# Substitutions in a minibinder against an Aeromonas helix-turn-helix protein

The target was a helix-turn-helix domain-containing protein from Aeromonas.

Target sequence: MINAFEIDNNQAENIINIEEGYLTDVKAKEIKPAKLSETVSAFANSGGGDIYLGIEEDSRTGLRRWNGYADQEAANDVIHVLFNAHPFGNHLTFEFLSCENETGYVLHIIVKKLSTLLNLQKEKYL

Starting binder sequence: SKELEKKLELIFGIAAVLAIEIYRTHDNPEEVFEAFKKVQVINISNYFGISIDDMEFLFENVEETAKKYYDVDNDEIEDIVDEEYEKFLKKFKQ

The predicted pose of the binder on its target:
């Protein structure tokens, strides 16, 4: 079961305006699967990080907007495939974030650093 | 159907990037990928209700993508995988 948290407007504004970098990425919920997979792998292979799905950014203006999943079930397929396809379910933690004044649920993906890809086979298939 | 295609795109895109990583990082990538595929075909078939045969076909195309493109630059991977998905989808739909 994935926890859902209602956050206040200040917390939502902090997420919308979060500085992207080594540890944080914001993405539209319509992100292409290959790009999402690359992003998760890059964080897992470096220092870990946070991905927020449901924050749109206009590439011309840099304006960001919370536009989350209509309900938690709308993200189930993405969560299922990521949880099962990436090495070991415990390197990803999933949370839903909602805010009274924002539309839908942002999916927060917490990526824990992997020690190596060599653990992919031993831990999942042994 | 449109819902099926969204599921196939999700599975293909995530698996292809991982297959490329397997092909980049292992001395015996065919064996590693085969072990990965066996688990994923069963799990994904059960979760999505997609046949074992269809998932095996998808994963064969995922592996072909990785064999062909594992040494390309990282900034090309997304576009390559998206293009290879469209080729797979045409074959899948016949």
């Amino acid at each position: 079961m994935i926890n859902a948290f209602e956050i206040d407007n200040n917390q939502a504004e902090n997420i919308i305006n979060i500085e992207e970098g080594y540890l944080t990425d914001v993405k539209a919920k319509e992100i292409k699967p290959a790009k999402l997979s690359e992003t998760v792998s890059a964080f897992a292979n470096s220092g870990g990080g946070d991905i927020y799905l449901g924050i749109e950014e206009d590439s011309r203006t840099g304006l960001r907007r919370w536009n989350g999943y209509a309900d938690q079930e709308a993200a189930n397929d993405v969560i299922h495939v990521l949880f099962n396809a990436h090495p070991f379910g415990n390197h990803l933690t999933f949370e839903f974030l909602s805010c009274e004044n924002e539309t839908g649920y942002v999916l927060h993906i917490i990526v824990k650093k992997l020690s190596t890809l060599l653990n992919l086979q031993k831990e999942k298939y042994l | 159907s449109k819902e099926l295609e969204k599921k196939l795109e999700l599975i293909f895109g995530i698996a292809a990037v991982l297959a490329i990583e397997i092909y980049r990082t292992h001395d015996n990538p065919e064996e590693v990928f085969e072990a990965f595929k066996k688990v994923q075909v069963i799990n994904i078939s059960n979760y999505f209700g997609i046949s074992i045969d269809d998932m095996e076909f998808l994963f064969e195309n995922v592996e072909e993508t990785a064999k062909k493109y594992y040494d390309v630059d990282n900034d090309e991977i997304e576009d390559i995988v998206d293009e290879e998905y469209e080729k797979f989808l045409k074959k899948f739909k016949q």

All structures and binding changes described here were computed by a model, not measured.

## Helices 2 and 4 of the binder

The first variant carried F36W in binder helix 2, where Phe36 rested against target Ala85. It was predicted to be a stronger binder than the starting design and became the current lead. Trp36 kept the contact with target Ala85 and added a hydrogen bond to that residue's backbone. An indole has an NH donor that a phenyl ring lacks, which probably accounted for the gain.

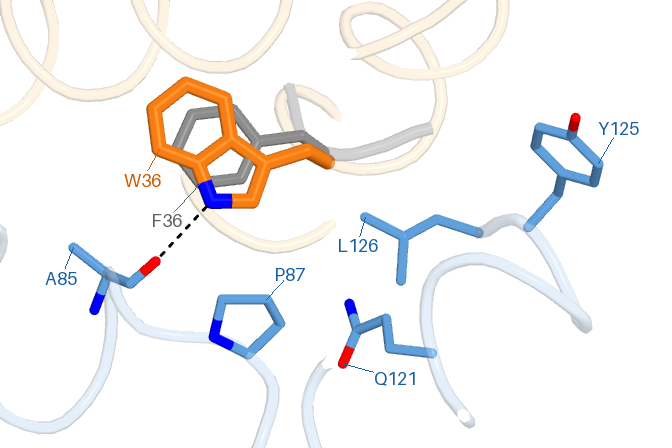
F36W, with the old side chain in gray, the new one in orange, and target residues including Ala85, Pro87 and Tyr125 in blue. The close-ups each come from a single predicted structure, whose polar contacts are dashed; only those that persist from model to model count as bonds in the text.

E78R reversed a charge in binder helix 4, where Glu78 lay against target Lys35 and near the like-charged target Glu38. The predicted outcome was a steep decline in binding, and the substitution was dropped. Arg78 formed a salt bridge with target Glu38 but brought its positive charge close to target Lys35, while binder Ile77 lost its contact with that glutamate. Repulsion and added bulk likely cost more than the salt bridge returned.

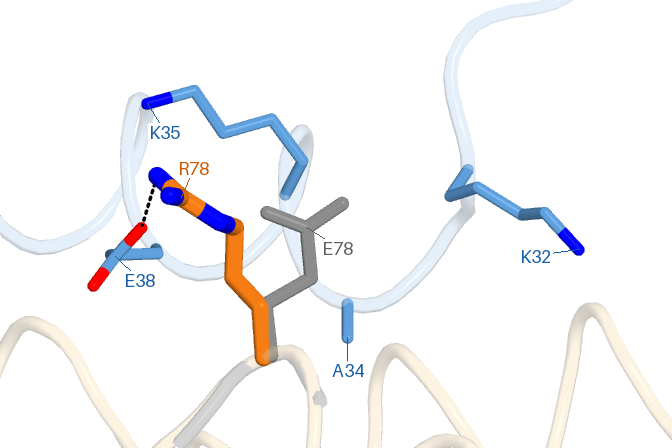
E78R beside target Lys32, Ala34, Lys35 and Glu38.

## Helices 1 and 2, from target His86 to Pro33

L18S replaced a leucine in binder helix 1 that touched target Ala85 and His86. The modelled complex appeared more stable than that of the current lead, so F36W/L18S took over. Ser18 stayed against target His86 and hydrogen-bonded to its backbone. Binder Glu21 and Ile22 gained contacts with target Pro87 and His86, respectively, although binder Val17 lost target Ala34 and Glu38. A small polar side chain may have let the helix settle closer to this target loop while satisfying a main-chain group.

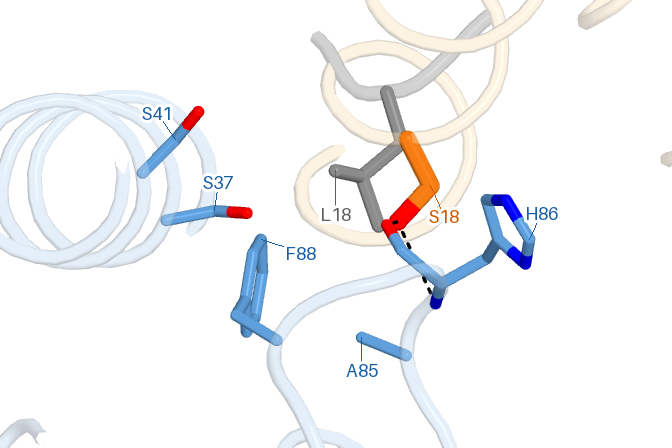
L18S with target Ser37, Ser41, Ala85, His86 and Phe88.

V32K altered a position in binder helix 2 where valine made no lasting contact with the target. The variant was expected to bind about as well as the current lead and was not kept. Lys32 only grazed target His86, presumably too peripheral to matter much, although a hydrogen bond from binder Glu21 to target Asn45 disappeared.

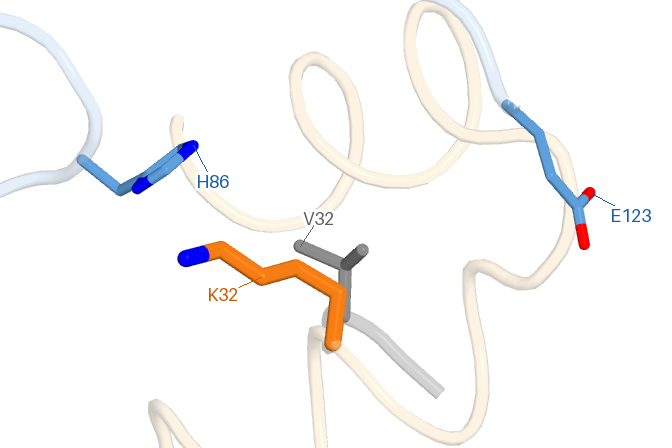
V32K with target His86 and Glu123.

E9N removed a charge from binder helix 1, where Glu9 leaned on target Pro33. With it in place, predicted binding stayed level, and the current lead stood. Asn9 touched the same proline, suggesting that this contact did not need a carboxylate. Elsewhere, a salt bridge appeared between binder Asp82 and target Lys32, while binder Glu21 and Asn43 lost hydrogen bonds.

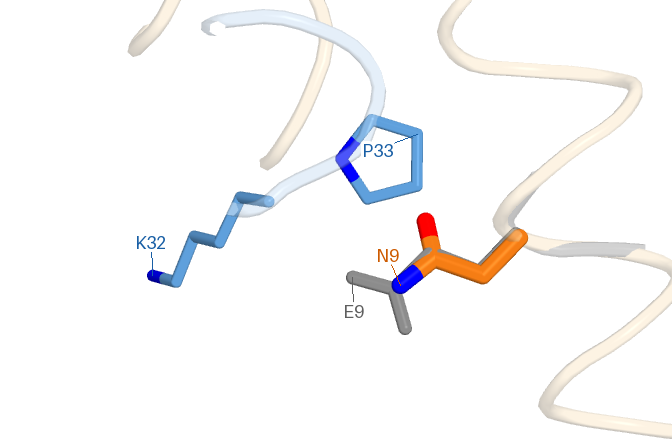
E9N next to target Lys32 and Pro33.

E21D/N61S paired substitutions in binder helices 1 and 3. Glu21 had hydrogen-bonded to target Asn45 and touched target Pro87, whereas Asn61 had no persistent partner across the interface. In the model this variant was neither stronger nor weaker, and it was set aside. Asp21 traded the original hydrogen bond for one to target His86 and a salt bridge with target Lys122, while Ser61 stayed out of contact. One set of polar interactions may simply have replaced another of similar worth.

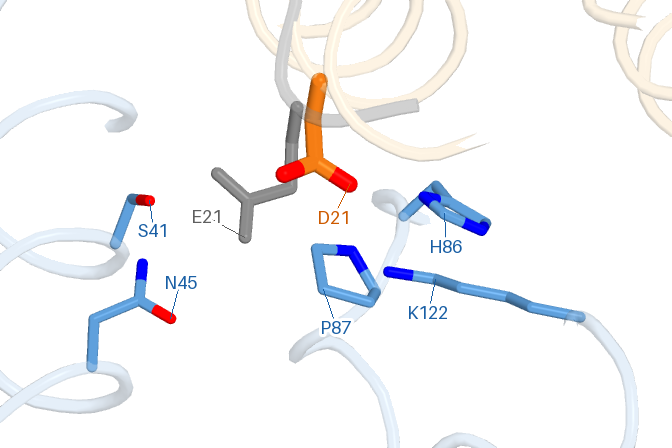
E21D among target Ser41, Asn45, His86, Pro87 and Lys122.

## The two flanks, at target Lys35 and His86

W36F/E78A restored the binder's original phenylalanine and shortened a side chain in helix 4. Trp36 had by then been touching target Ala85 and His86 and hydrogen-bonding to the backbone of target Asn84, while Glu78 lay against target Lys35. The computed outcome was an improvement, and the current lead became L18S/E78A relative to the start.

Phe36 kept both packing contacts without the hydrogen bond, and binder Gln40 bonded to the target Asn84 backbone instead. Ala78 nestled against target Ala34, Lys35 and Glu38, and the backbones of binder Ile77 and Ala78 both hydrogen-bonded to that glutamate. Removing a long acidic side chain plausibly let the target carboxylate reach the main chain, but the paired change did not show how much either substitution contributed.

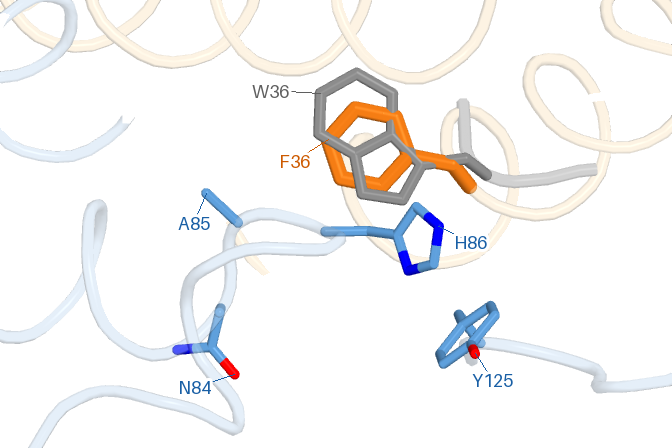
W36F with target Asn84, Ala85, His86 and Tyr125.

H26F/D27E changed the binder loop after helix 1, where His26 brushed target His86 and Asp27 made no sustained contact. The modelled complex appeared less stable than that of the current lead, and neither substitution was retained. Phe26 reached target Leu120 and Gln121, while Glu27 found no partner. These contacts did not explain the decline.

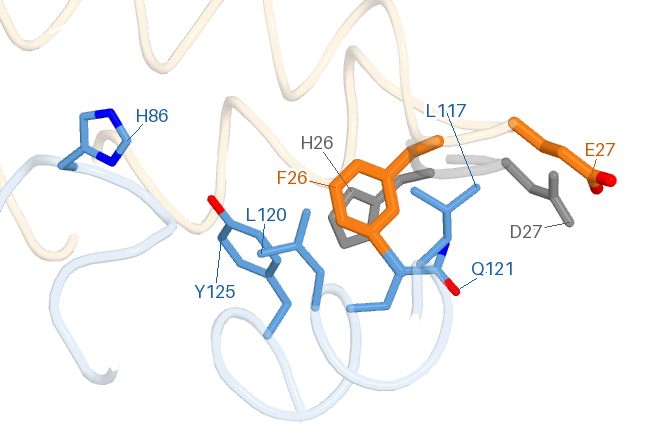
H26F/D27E with target His86, Leu117, Leu120, Gln121 and Tyr125.

## The target helices bearing His80 and Ser37

Y47H exchanged one ring for another in binder helix 2. Tyr47 had lain against target Asp77 and His80, with a hydrogen bond to the aspartate. The variant was predicted to bind about as well as the current lead, which kept its tyrosine. His47 preserved the hydrogen bond and the contact with target His80, though it no longer packed against the aspartate. A smaller polar ring apparently sufficed.

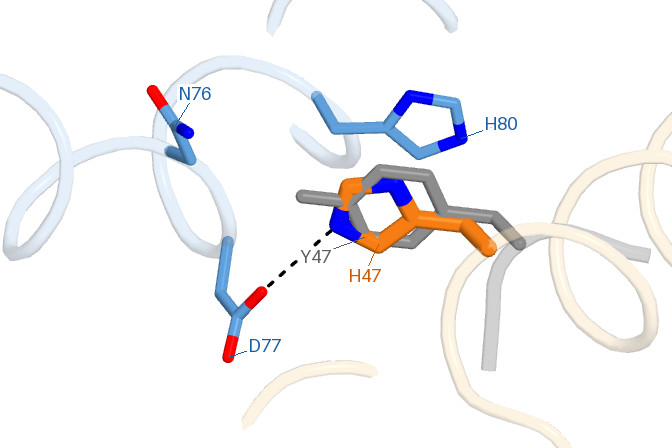
Y47H opposite target Asn76, Asp77 and His80.

N43S lay a turn away on the same binder helix, where Asn43 made only glancing contact with target His80 and Asn84. Computed binding held level, and the substitution was not carried forward. Ser43 skimmed the same residues, so this position probably contributed little with either side chain.

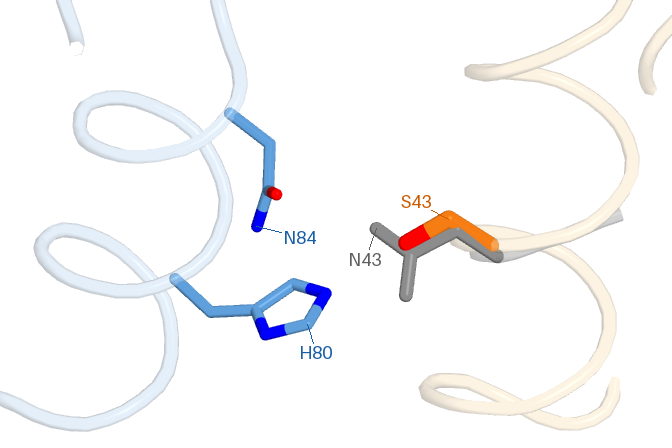
N43S near target His80 and Asn84.

V17L enlarged a residue in binder helix 1 that sat against target Ser37. This variant was predicted to be the weaker binder, and valine stayed. Leu17 touched target Ala34 and Glu38 as well as Ser37, but binder Ile77 lost its packing against that glutamate. The longer side chain may have intruded where helix 4 met the target, gaining contacts at a neighbor's expense.

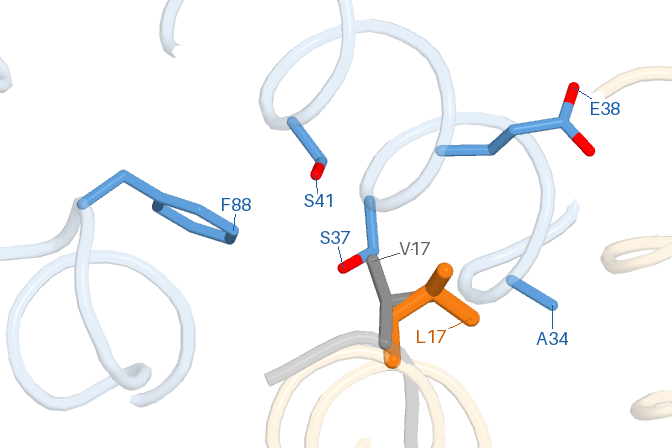
V17L with target Ala34, Ser37, Glu38, Ser41 and Phe88.

Q40H/Y47H put two histidines into binder helix 2. Gln40 had touched target Asn84 and hydrogen-bonded to its backbone, while Tyr47 engaged target Asp77 and His80. The predicted result was a decline in binding, leaving the current lead unchanged. His40 reproduced the glutamine's contacts, and His47 behaved as it had alone. Because Y47H by itself was neutral, the cost probably came from Q40H or from the combination, though the contacts offered no clear cause.

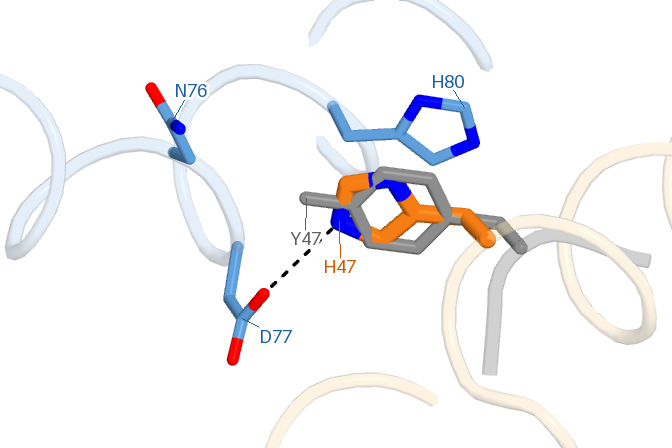
Y47H, from the Q40H/Y47H variant, with target Asn76, Asp77 and His80.

## The target loop from Ala85 to Phe88

V32L/F36L placed two leucines in binder helix 2, where Val32 had no regular target contact and Phe36 touched target Ala85 and His86. In the model, the complex appeared as stable as that of the current lead, and the pair was not adopted. Leu36 held on to target His86 but lost Ala85, and Leu32 just reached the same histidine. An aromatic ring at binder position 36 thus seemed dispensable, at least with Leu32 alongside.

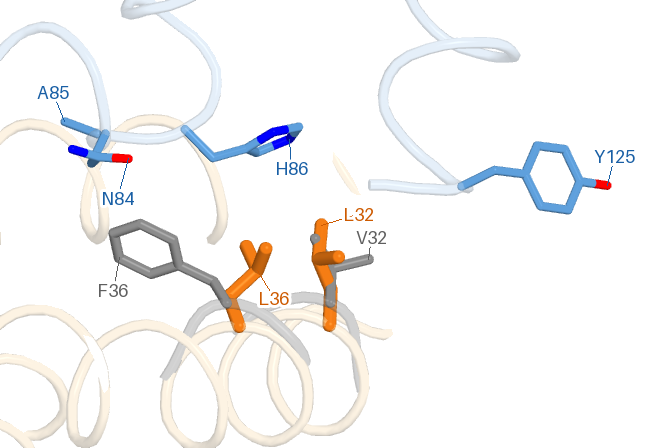
V32L/F36L with target Asn84, Ala85, His86 and Tyr125.

E21H/Y47S changed two of the binder's hydrogen-bonding residues. Glu21 had bonded to target Asn45 and lain along target Pro87 and Phe88, while Tyr47 had bonded to target Asp77 and touched target His80. The variant was expected to bind about as avidly as the current lead, which remained in place. Both original hydrogen bonds were lost, but His21 kept the loop contacts and Ser47 bonded to target His80. Binder Asn43 also gained hydrogen bonds to target His80 and Asn84, which may have helped compensate.

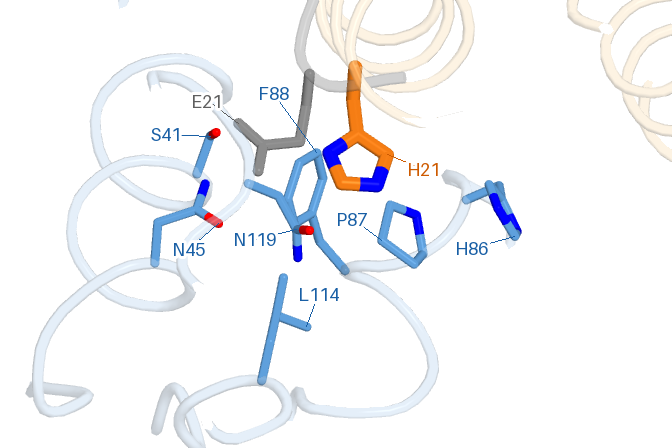
E21H amid target Ser41, Asn45, His86, Pro87 and Phe88.

## Binder helix 4 and target Lys32 to Glu38

D82K reversed the charge of binder Asp82, which only lightly touched target Lys32 and Ala34. Predicted binding fell sharply, and the aspartate was retained. Lys82 still had little contact with target Lys32, but across the interface binder Ser18 switched its hydrogen bond from the backbone of target His86 to that of Ala85, and binder Glu21 lost target Asn45 and Phe88. Charges act without close packing, so repulsion from the target lysine may have shifted the whole binder.

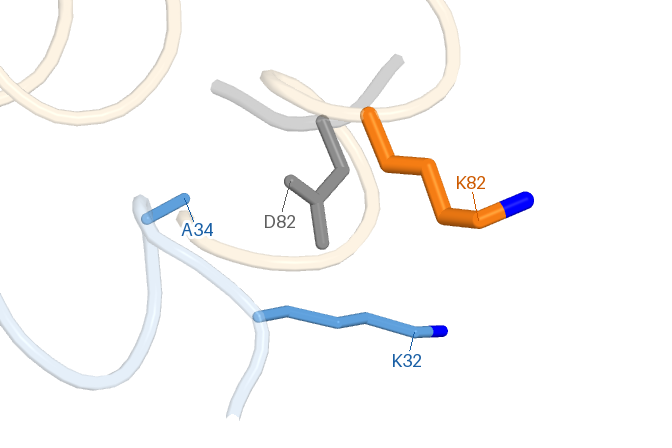
D82K near target Lys32 and Ala34.

A78Q lengthened binder Ala78, which fitted against target Ala34, Lys35 and Glu38 and hydrogen-bonded to the glutamate through its backbone. The variant was computed to be a weaker binder than the current lead and was dropped. Gln78 touched only target Lys35, and the backbone hydrogen bonds from binder residues 77 and 78 to target Glu38 were gone. Since glutamine is uncharged, size itself seemed to matter here, consistent with the earlier arginine result.

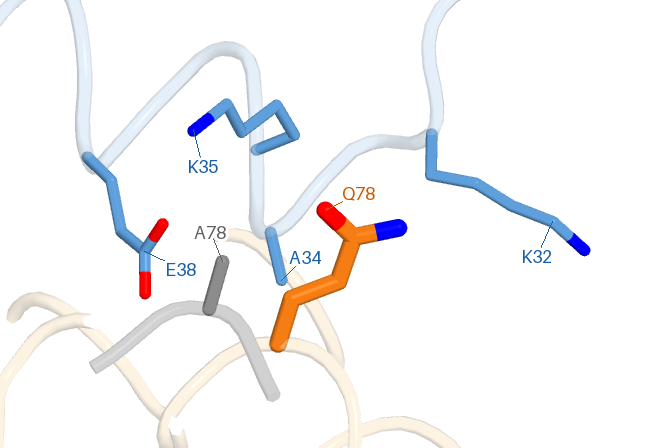
A78Q beside target Lys32, Ala34, Lys35 and Glu38.

## The interface as a whole

The best design overall carried L18S/E78A, with binder position 36 back at phenylalanine. It was predicted to bind far better than the starting design, and its interface was modelled with confidence.

Final binder sequence: SKELEKKLELIFGIAAVSAIEIYRTHDNPEEVFEAFKKVQVINISNYFGISIDDMEFLFENVEETAKKYYDVDNDEIADIVDEEYEKFLKKFKQ

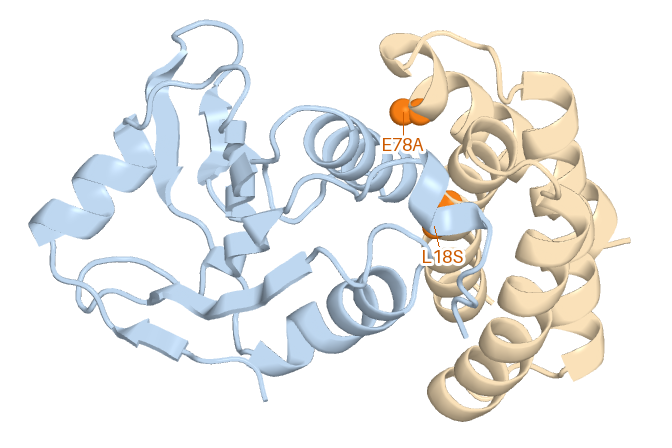
The final complex, with the target in pale blue, the binder in pale orange, and the L18S and E78A side chains as orange spheres.

The predictions favored a hydrophobic center with polar contacts around it. Binder Leu10, Ile14 and Phe48 gathered around target Val81, though none was varied. At the target loop around His86, the model preferred serine to leucine at binder position 18, where it could bond to the backbone. Binder position 36 accommodated several large hydrophobic residues, with tryptophan ahead of phenylalanine in the only isolated comparison. Glutamine remained the safer choice at binder position 40, while positions 9, 21, 32, 43 and 47 tolerated other side chains without a predicted gain.

Facing target Lys32 to Glu38, the predictions favored compact binder side chains, with alanine at 78 and valine at 17, along with aspartate over lysine at 82. They argued against extra bulk near target Glu38, against the H26F/D27E and Q40H/Y47H pairs, and most strongly against positive charge at binder positions 78 and 82, beside the target's lysines.